Side-chain replacements in a minibinder for an HpcH/HpaI aldolase family protein

The starting design is a 71-residue minibinder with no confidently predicted position on its target, an HpcH/HpaI aldolase/citrate lyase family protein from an unclassified Cupriavidus. Every structure and binding effect here is computed, not measured.

Target: MDGKWETAVIAMATESAEGVFGLSSYRNAPMRLQALMWGVDDLAADLGAFSAHAGRELTAPFSVARTMCLLAAAQAGIDAIDAVSTTLTDPSHISEEAARAKRDGFTAKAAAHPSHIGAINEAFMPQEEEVRWAREIVSAFSSVGASGVARLGNAMVDRPHLRLAHRILSHVERED

Starting design: MRVTIRYDGKEYEGEAEYDPDSPGRALVSLLDDDDDDFLFVAVKAAENRVLVVFDPADDSPGVIEFDYRVD

Here is the predicted structure of the unmutated complex.
Amino acid sequence: MDGKWETAVIAMATESAEGVFGLSSYRNAPMRLQALMWGVDDLAADLGAFSAHAGRELTAPFSVARTMCLLAAAQAGIDAIDAVSTTLTDPSHISEEAARAKRDGFTAKAAAHPSHIGAINEAFMPQEEEVRWAREIVSAFSSVGASGVARLGNAMVDRPHLRLAHRILSHVERED
Amino acid sequence: MRVTIRYDGKEYEGEAEYDPDSPGRALVSLLDDDDDDFLFVAVKAAENRVLVVFDPADDSPGVIEFDYRVD
Repeated sequence: MDGKWETAVIAMATESAEGVFGLSSYRNAPMRLQALMWGVDDLAADLGAFSAHAGRELTAPFSVARTMCLLAAAQAGIDAIDAVSTTLTDPSHISEEAARAKRDGFTAKAAAHPSHIGAINEAFMPQEEEVRWAREIVSAFSSVGASGVARLGNAMVDRPHLRLAHRILSHVERED
Repeated sequence: MRVTIRYDGKEYEGEAEYDPDSPGRALVSLLDDDDDDFLFVAVKAAENRVLVVFDPADDSPGVIEFDYRVD
């Protein structure tokens, strides 16, 4: 099947306040829509905001836009892409930003330079603790059968936890 | 593996590399740098699909649409 062409669409979903308020419309988008990406510069110009950061933290409007993009992507069942690191960010912090994006549920981050891609990919790799948790969840549901509720230590776990565990394991199953 | 990308009337050639430490992801590198445009690629290859991300500073109209082929 060499040479099969596919079309992909990425929407730059937070370029204006109007874009942010329209984010829920993406749940009706065509199947070729692969991801939503949020960004800073166009939105900052639309808001008249001089900066999107106070130190290393996003200011409130940009934190809201980032979060709403993530929720809209989840609603549409597609990937959410974290914005490129700004030019004001020390390049040595790219791994930290990517790790935060992963923790929040982003599945990708845009790179400002090809040399950043390795750090980004490393940050999105499931950690050993996450893999261990995921395996324990799957095992707990095997022991209980189809009851829909299991115990892991002192915690009750159910189908949402099992779905998350399967997503984590899909990234590492070949190694085990 | 080699990837061909069509965007904005241009073709780009790159190579998606398997990272053994991140088996669900691939890194795409452009094979030819004589093009004036630099294409930033952050690739998530979940389920062996290539997700190409272009530089958003291109002033695109809010949508990046491209065709790609894994050769």

Each design is made from the best one so far, the incumbent, and compared with it.

What comes of serine in place of the binder's Thr4, valine in place of Ile5 and arginine in place of Asp8? Without a settled pose, the old residues have no contacts to describe. The design ranks higher and becomes the incumbent. In the first strand, Ser4 now packs on the target's Trp5 and Val5 grazes it, while Arg8, in a loop, has no lasting partner. Smaller side chains may let this strand settle beside the tryptophan, but no single replacement can take the credit.

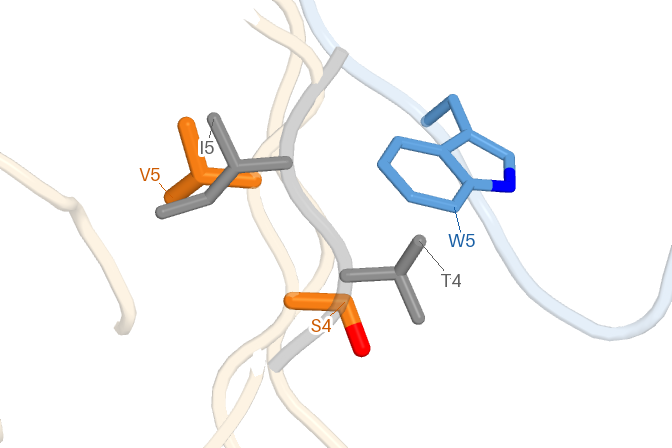
Replacements at binder Thr4 and Ile5 beside target Trp5, with old side chains in gray, new ones in orange and target residues in blue. Only one of the repeated predictions is pictured each time, with dashes for its possible hydrogen bonds; the text goes by what most predictions agree on, which may be fewer bonds.

How does the binder fare with asparagine in place of Lys44 and arginine in place of Tyr68? Lys44 forms a salt bridge with the target's Asp79. Tyr68, in the last strand, hydrogen-bonds to the target's Glu6, partly backbone to backbone, and packs on Glu6 and Ala8. The predicted effect is negative, and the pose becomes uncertain. Losing the charge pair, the flat ring or both could be responsible.

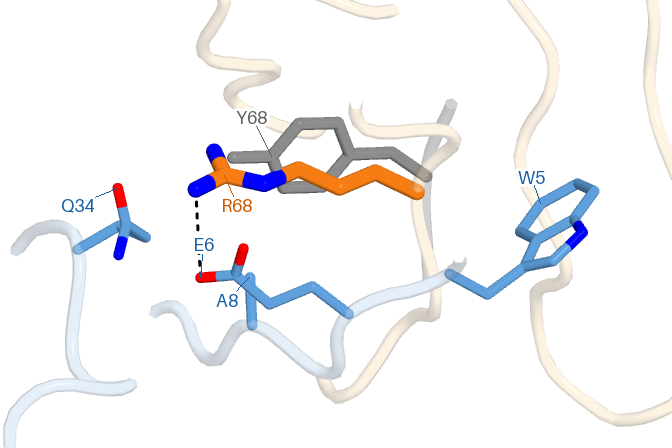
Arginine in place of binder Tyr68, with target Trp5, Glu6, Ala8 and Gln34.

What about histidine in place of Tyr68, with glutamine in place of Arg49? The tyrosine has those same contacts, and Arg49 rests against the target's Gln34. This design ranks lower and has no reliable pose. Histidine may be too small and polar to stand in for tyrosine, though position 68 is again not changed alone.

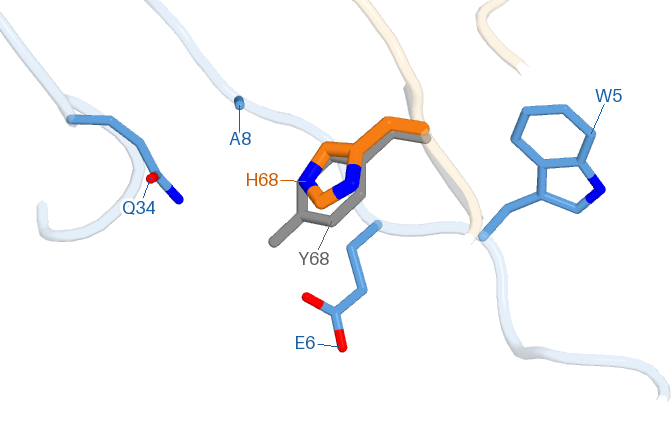
Histidine in place of binder Tyr68, with target Trp5, Glu6, Ala8 and Gln34.

What follows from phenylalanine in place of Arg6 and methionine in place of Phe38? Arg6 lies against the target's Trp5, and Phe38 against its Pro114. The incumbent stays ahead, as the predicted effect is negative and no clear pose emerges. Arginine stacks well on tryptophan, as aromatic rings do on proline, so either replacement may remove a useful pairing.

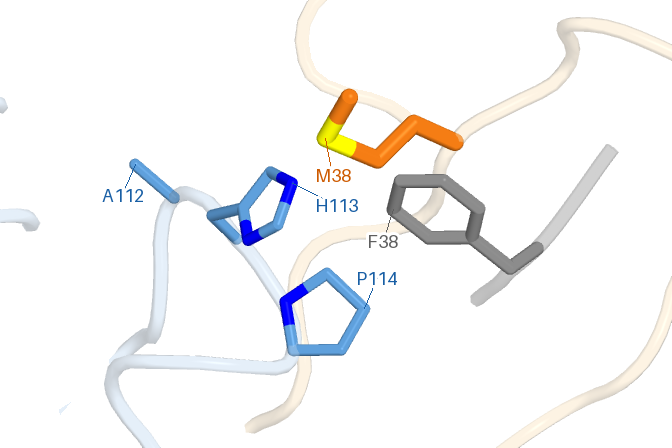
Methionine in place of binder Phe38, with target Ala112, His113 and Pro114.

How does proline do in place of Phe40? This strand residue packs on the target's Ala111, His113, Pro114 and Ile117. The design ranks lower, with its placement unresolved. Proline probably cannot cover that largely nonpolar patch, and its lack of a backbone NH may disturb the strand.

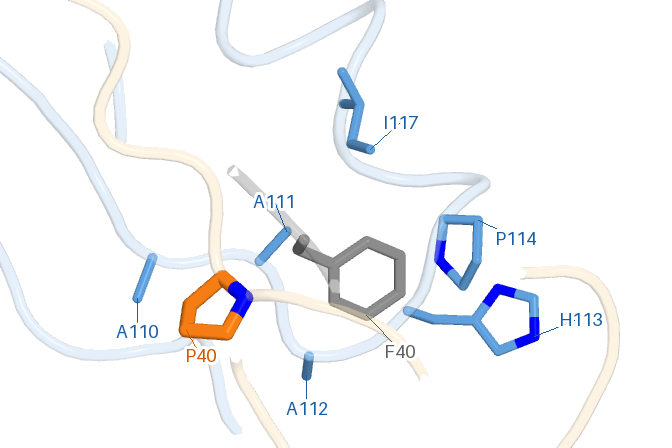
Proline in place of binder Phe40, with target Ala110, Ala111, Ala112, His113, Pro114 and Ile117.

And phenylalanine in place of Val5, with asparagine in place of Gly24? Val5 only brushes the target's Trp5, as the loop residue Gly24 does its His171. The predicted effect is negative, and the binder is no longer placed with confidence. Such faint contacts do not explain the result.

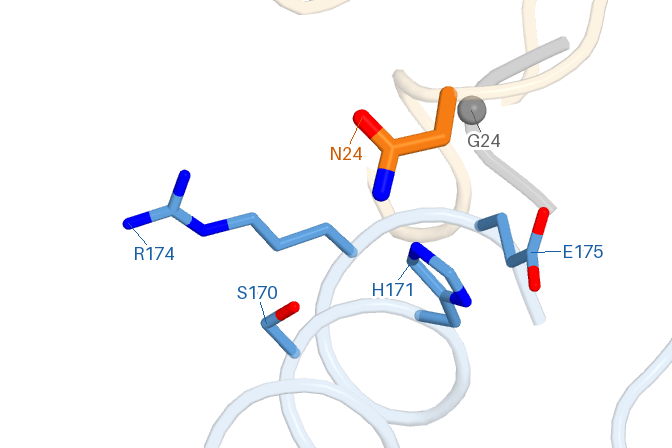
Asparagine in place of binder Gly24, with target Ser170, His171, Arg174 and Glu175.

What happens with arginine in place of Phe40? The ring sits on the target patch running from Ala111 to Ile117. Ranking lower, this design yields no dependable pose. A flexible, charged side chain is likely a poor match for a surface with no acidic partner.

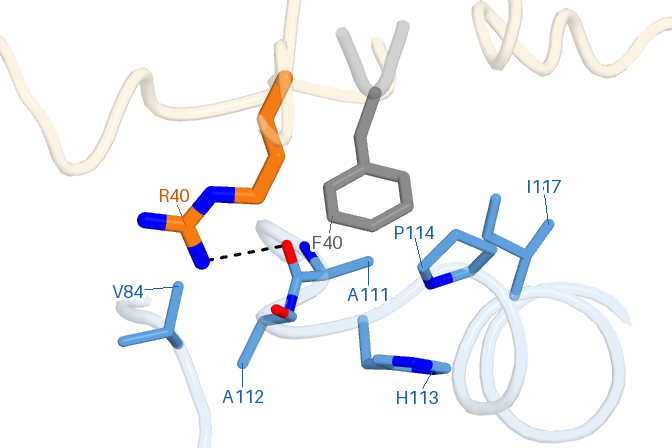
Arginine in place of binder Phe40, with target Val84, Ala111, Ala112, His113, Pro114 and Ile117.

What does methionine do in place of Asp67? The aspartate packs on the target's Trp5 and hydrogen-bonds to its Thr7. Here the predicted effect is negative, and the pose is in doubt. Methionine is a poor hydrogen-bond acceptor, so it probably gives up a link that helps align the last strand.

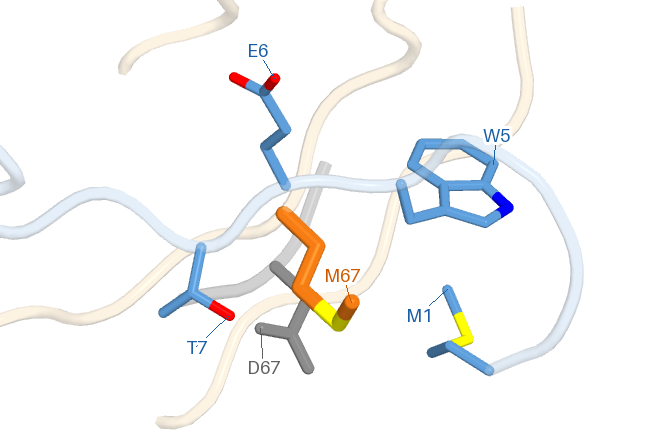
Methionine in place of binder Asp67, with target Met1, Trp5, Glu6 and Thr7.

Where do tryptophan in place of Phe40 and aspartate in place of Glu65 lead? Phe40 covers the patch around the target's Pro114, while Glu65 packs on the target's Thr7 and Val9 and forms a salt bridge with its Arg32. The design ranks lower and lacks a trustworthy pose. Tryptophan may be too bulky, or aspartate too short to keep those contacts.

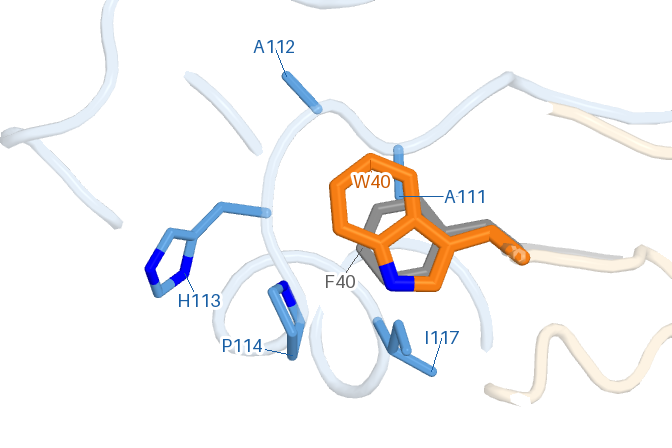
Tryptophan in place of binder Phe40, with target Ala111, Ala112, His113, Pro114 and Ile117.

What is the effect of serine in place of Pro23? This loop proline makes no consistent contact with the target. The predicted effect is positive, and the design takes over as incumbent. Ser23 packs on the target's Pro126 and His171, and the neighbouring Gly24 gains a backbone hydrogen bond with that histidine. Removing the rigid ring plausibly lets the loop settle. In exchange, the binder's Arg49, Val53 and Pro56 lose packing on the target's Gln34, Ala110 and Ala112, respectively.

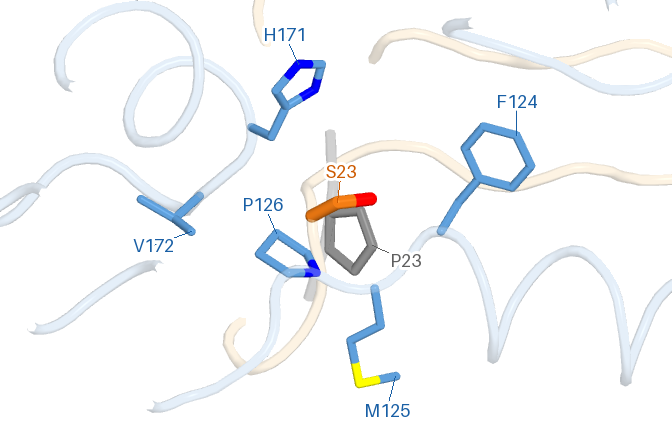
Serine in place of binder Pro23, with target Phe124, Met125, Pro126, His171 and Val172.

What of arginine in place of Ser22 and threonine in place of Gly24? Ser22 skims the target's Met125, Pro126 and His171 to Glu173, and Gly24 has its backbone bond to His171. The design ranks higher, and both replacements carry forward. Arg22 packs on the target's Met125. Thr24 keeps the backbone bond, hydrogen-bonds to the backbone of the target's Ser170 and His171, and packs along His171 to Glu173, although the binder's Arg25 stops packing on the target's Thr107. Threonine's hydroxyl and methyl seem suited to this exposed backbone, but Arg22 may share the credit.

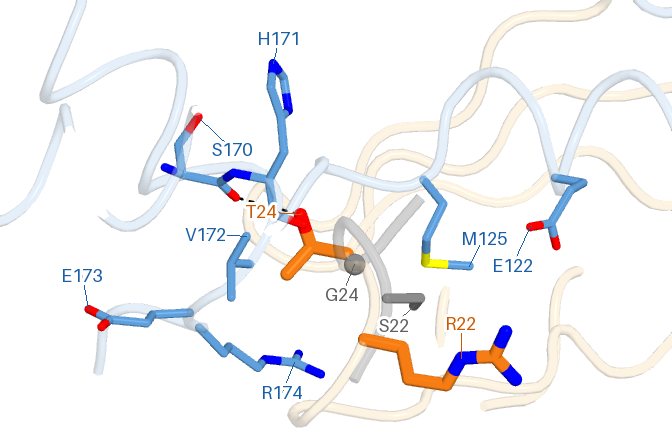
Arginine in place of binder Ser22 and threonine in place of Gly24, with target Glu122, Met125 and Ser170 to Arg174.

How do leucine in place of Val28 and phenylalanine in place of Val53 turn out? Val28 lightly touches the target's Ile117, and Val53 packs on its Ile81 and Ala110. The predicted effect is strongly negative, leaving no credible pose. Both replacements add bulk, and a ring at position 53 may not fit where valine does.

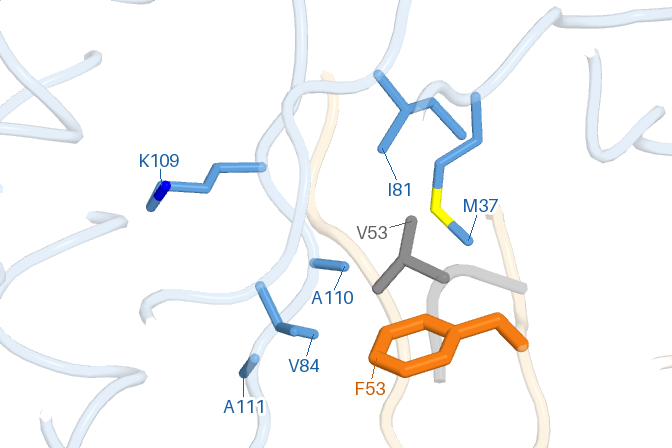
Phenylalanine in place of binder Val53, with target Met37, Ile81, Val84, Lys109, Ala110 and Ala111.

What results from tryptophan in place of Val53, asparagine in place of Asp67 and tyrosine in place of Arg69? Val53 meets the target's Ile81 and Ala110, Asp67 its Trp5 and Thr7, and Arg69 its Gly3, Lys4 and Trp5. This design ranks far lower and cannot be placed reliably. Both steep falls involve a large ring at position 53, which suggests crowding, though neither isolates it.

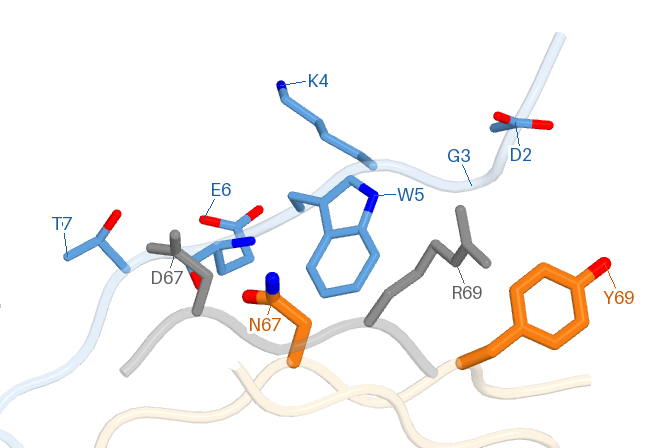
Asparagine in place of binder Asp67 and tyrosine in place of Arg69, laid onto the earlier design's pose, with target Asp2 to Thr7.

What about tyrosine in place of Ser23, methionine in place of Lys44 and threonine in place of Arg49? Ser23 now only grazes the target's Met125, Pro126 and His171, Lys44 pairs with its Asp79, and Arg49 hydrogen-bonds to its Gln34. The design ranks lower. Tyr23 makes no closer contact, Met44 packs on the target's Thr107 without a salt bridge, and Thr49 scarcely reaches Gln34. The binder's Tyr68 picks up a hydrogen bond to Gln34, but Arg22 and Thr24 lose packing on the target's Met125 and Val172. Removing the long basic side chains near Asp79 is a plausible cause.

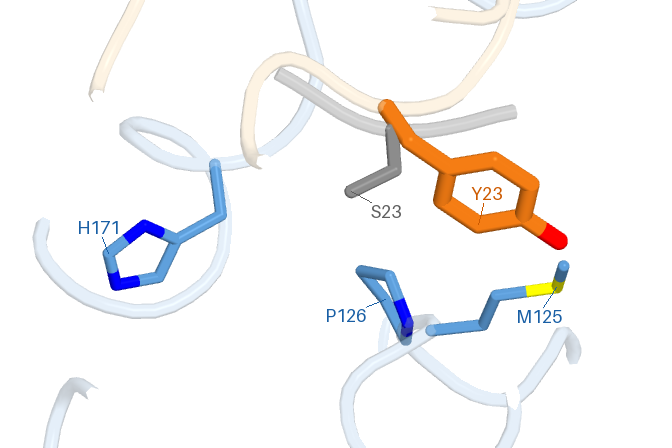
Tyrosine in place of binder Ser23, with target Met125, Pro126 and His171.

How does histidine fare in place of Phe40? The phenylalanine now spans the target's Ala111 to Pro114, plus Ile117. The predicted effect is negative. Of those partners, His40 keeps only Ala111 and Pro114. The binder's Arg25 trades a hydrogen bond to the target's Phe124 backbone for packing on Thr107, and Tyr68 bonds to the target's Gln34. As the other replacements here also suggest, the patch seems to prefer a nonpolar ring of phenylalanine's size.

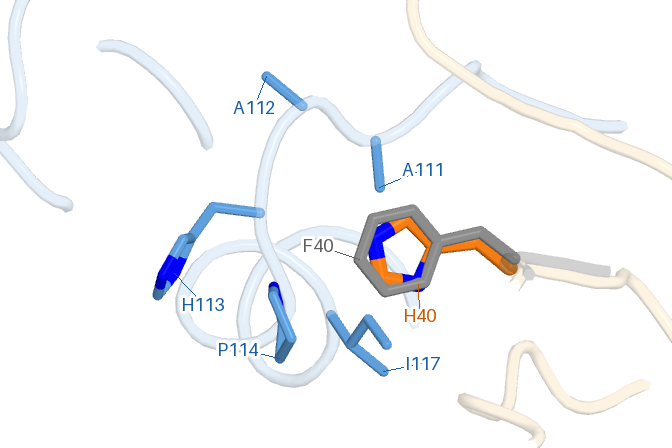
Histidine in place of binder Phe40, with target Ala111, Ala112, His113, Pro114 and Ile117.

What does tyrosine do in place of Phe54? This strand residue packs on the target's Ala111 and Ala112. The design ranks higher and is the new incumbent. Tyr54 itself only brushes the target's Val84, while the binder's Tyr18 gains packing on the target's Asn121 and Met125, and Thr24 on its Arg174. Local contacts do not explain the gain, which may reflect a shift in how the binder sits.

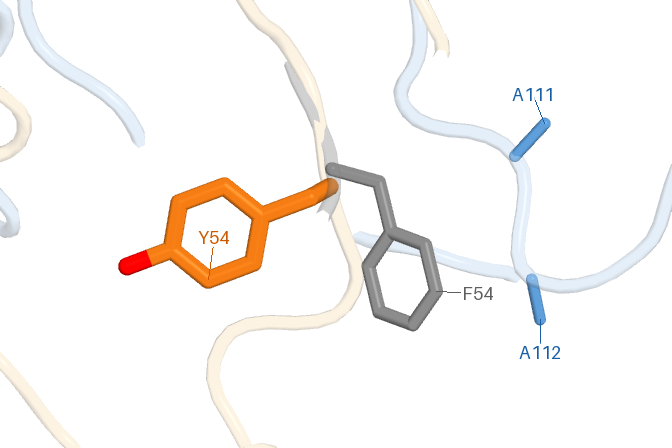
Tyrosine in place of binder Phe54, with target Ala111 and Ala112.

And glycine in place of Tyr54, with proline in place of Asp55? Tyr54 has just its light contact with the target's Val84, and Asp55, in the following loop, has no regular partner. The predicted effect is positive, and both replacements are kept. Gly54 grazes the target's Ala111, while Pro55 and Pro56 pack on its Ala112. The binder's Val53 gains a backbone hydrogen bond with Ala111, and Val63 packs on the target's Val9. Tyr18 gives up its recent contacts, and Ser60 loses a hydrogen bond to the target's Asp42. Together, glycine and proline may reshape the end of the strand so that it lies closer to the target's backbone.

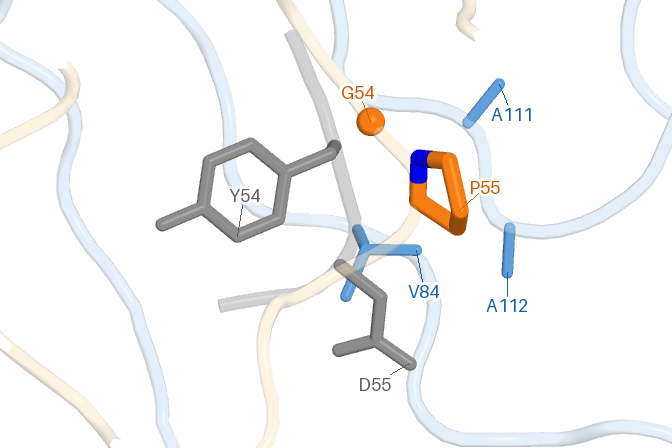
Glycine in place of binder Tyr54 and proline in place of Asp55, with target Val84, Ala111 and Ala112.

That design is the best overall. It ranks far higher than the start and has a confidently predicted interface, carrying Ser4, Val5, Arg8, Arg22, Ser23, Thr24, Gly54 and Pro55 as its replacements.

Final design: MRVSVRYRGKEYEGEAEYDPDRSTRALVSLLDDDDDDFLFVAVKAAENRVLVVGPPADDSPGVIEFDYRVD

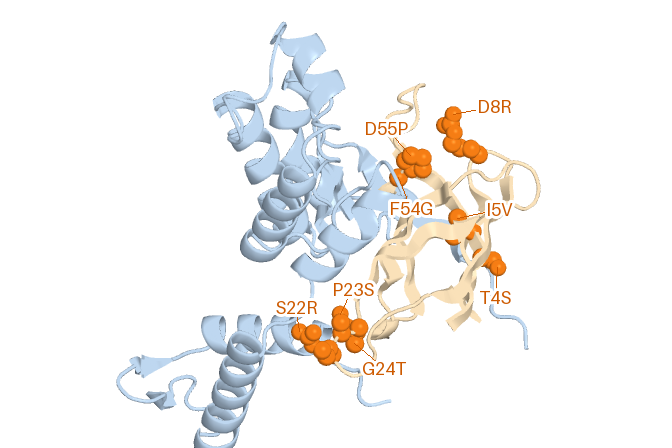
The final complex, with the target in pale blue, the binder in pale orange and side chains that differ from the start as orange spheres.

What, then, does this target want from a binder? The predictions favor an edge strand in which binder residues 62, 64, 66 and 68 pair backbone to backbone with the target's Met12, Ile10, Ala8 and Glu6. Along it, they favor nonpolar Ile64 and Phe66, aromatic Tyr68, and Asp67 to bond with the target's Thr7. The binder's Ser4, Arg6, Glu11 and Arg69 gather around the target's Trp5.

In the middle, the predictions favor phenylalanines at binder positions 38 and 40 over the target's Pro114, aliphatic Leu27 on its Ile117 and Ile120, and Leu51 and compact Val53 on its Ile81. Basic Lys44 and Arg49 pair with the target's Asp79, and the binder's Gly54 and Pro55 suit the stretch at the target's Ala111 and Ala112. Near the target's His171, the favored loop has arginine at 22, serine at 23 and threonine at 24, followed by hydrogen-bonding Arg25.

Single replacements argue against proline at binder position 23, methionine at 67, and proline, arginine or histidine at 40. With less certainty, since they come with other changes, the predictions also disfavor large rings at 53, replacing Tyr68 and removing the positive charges at 44 and 49.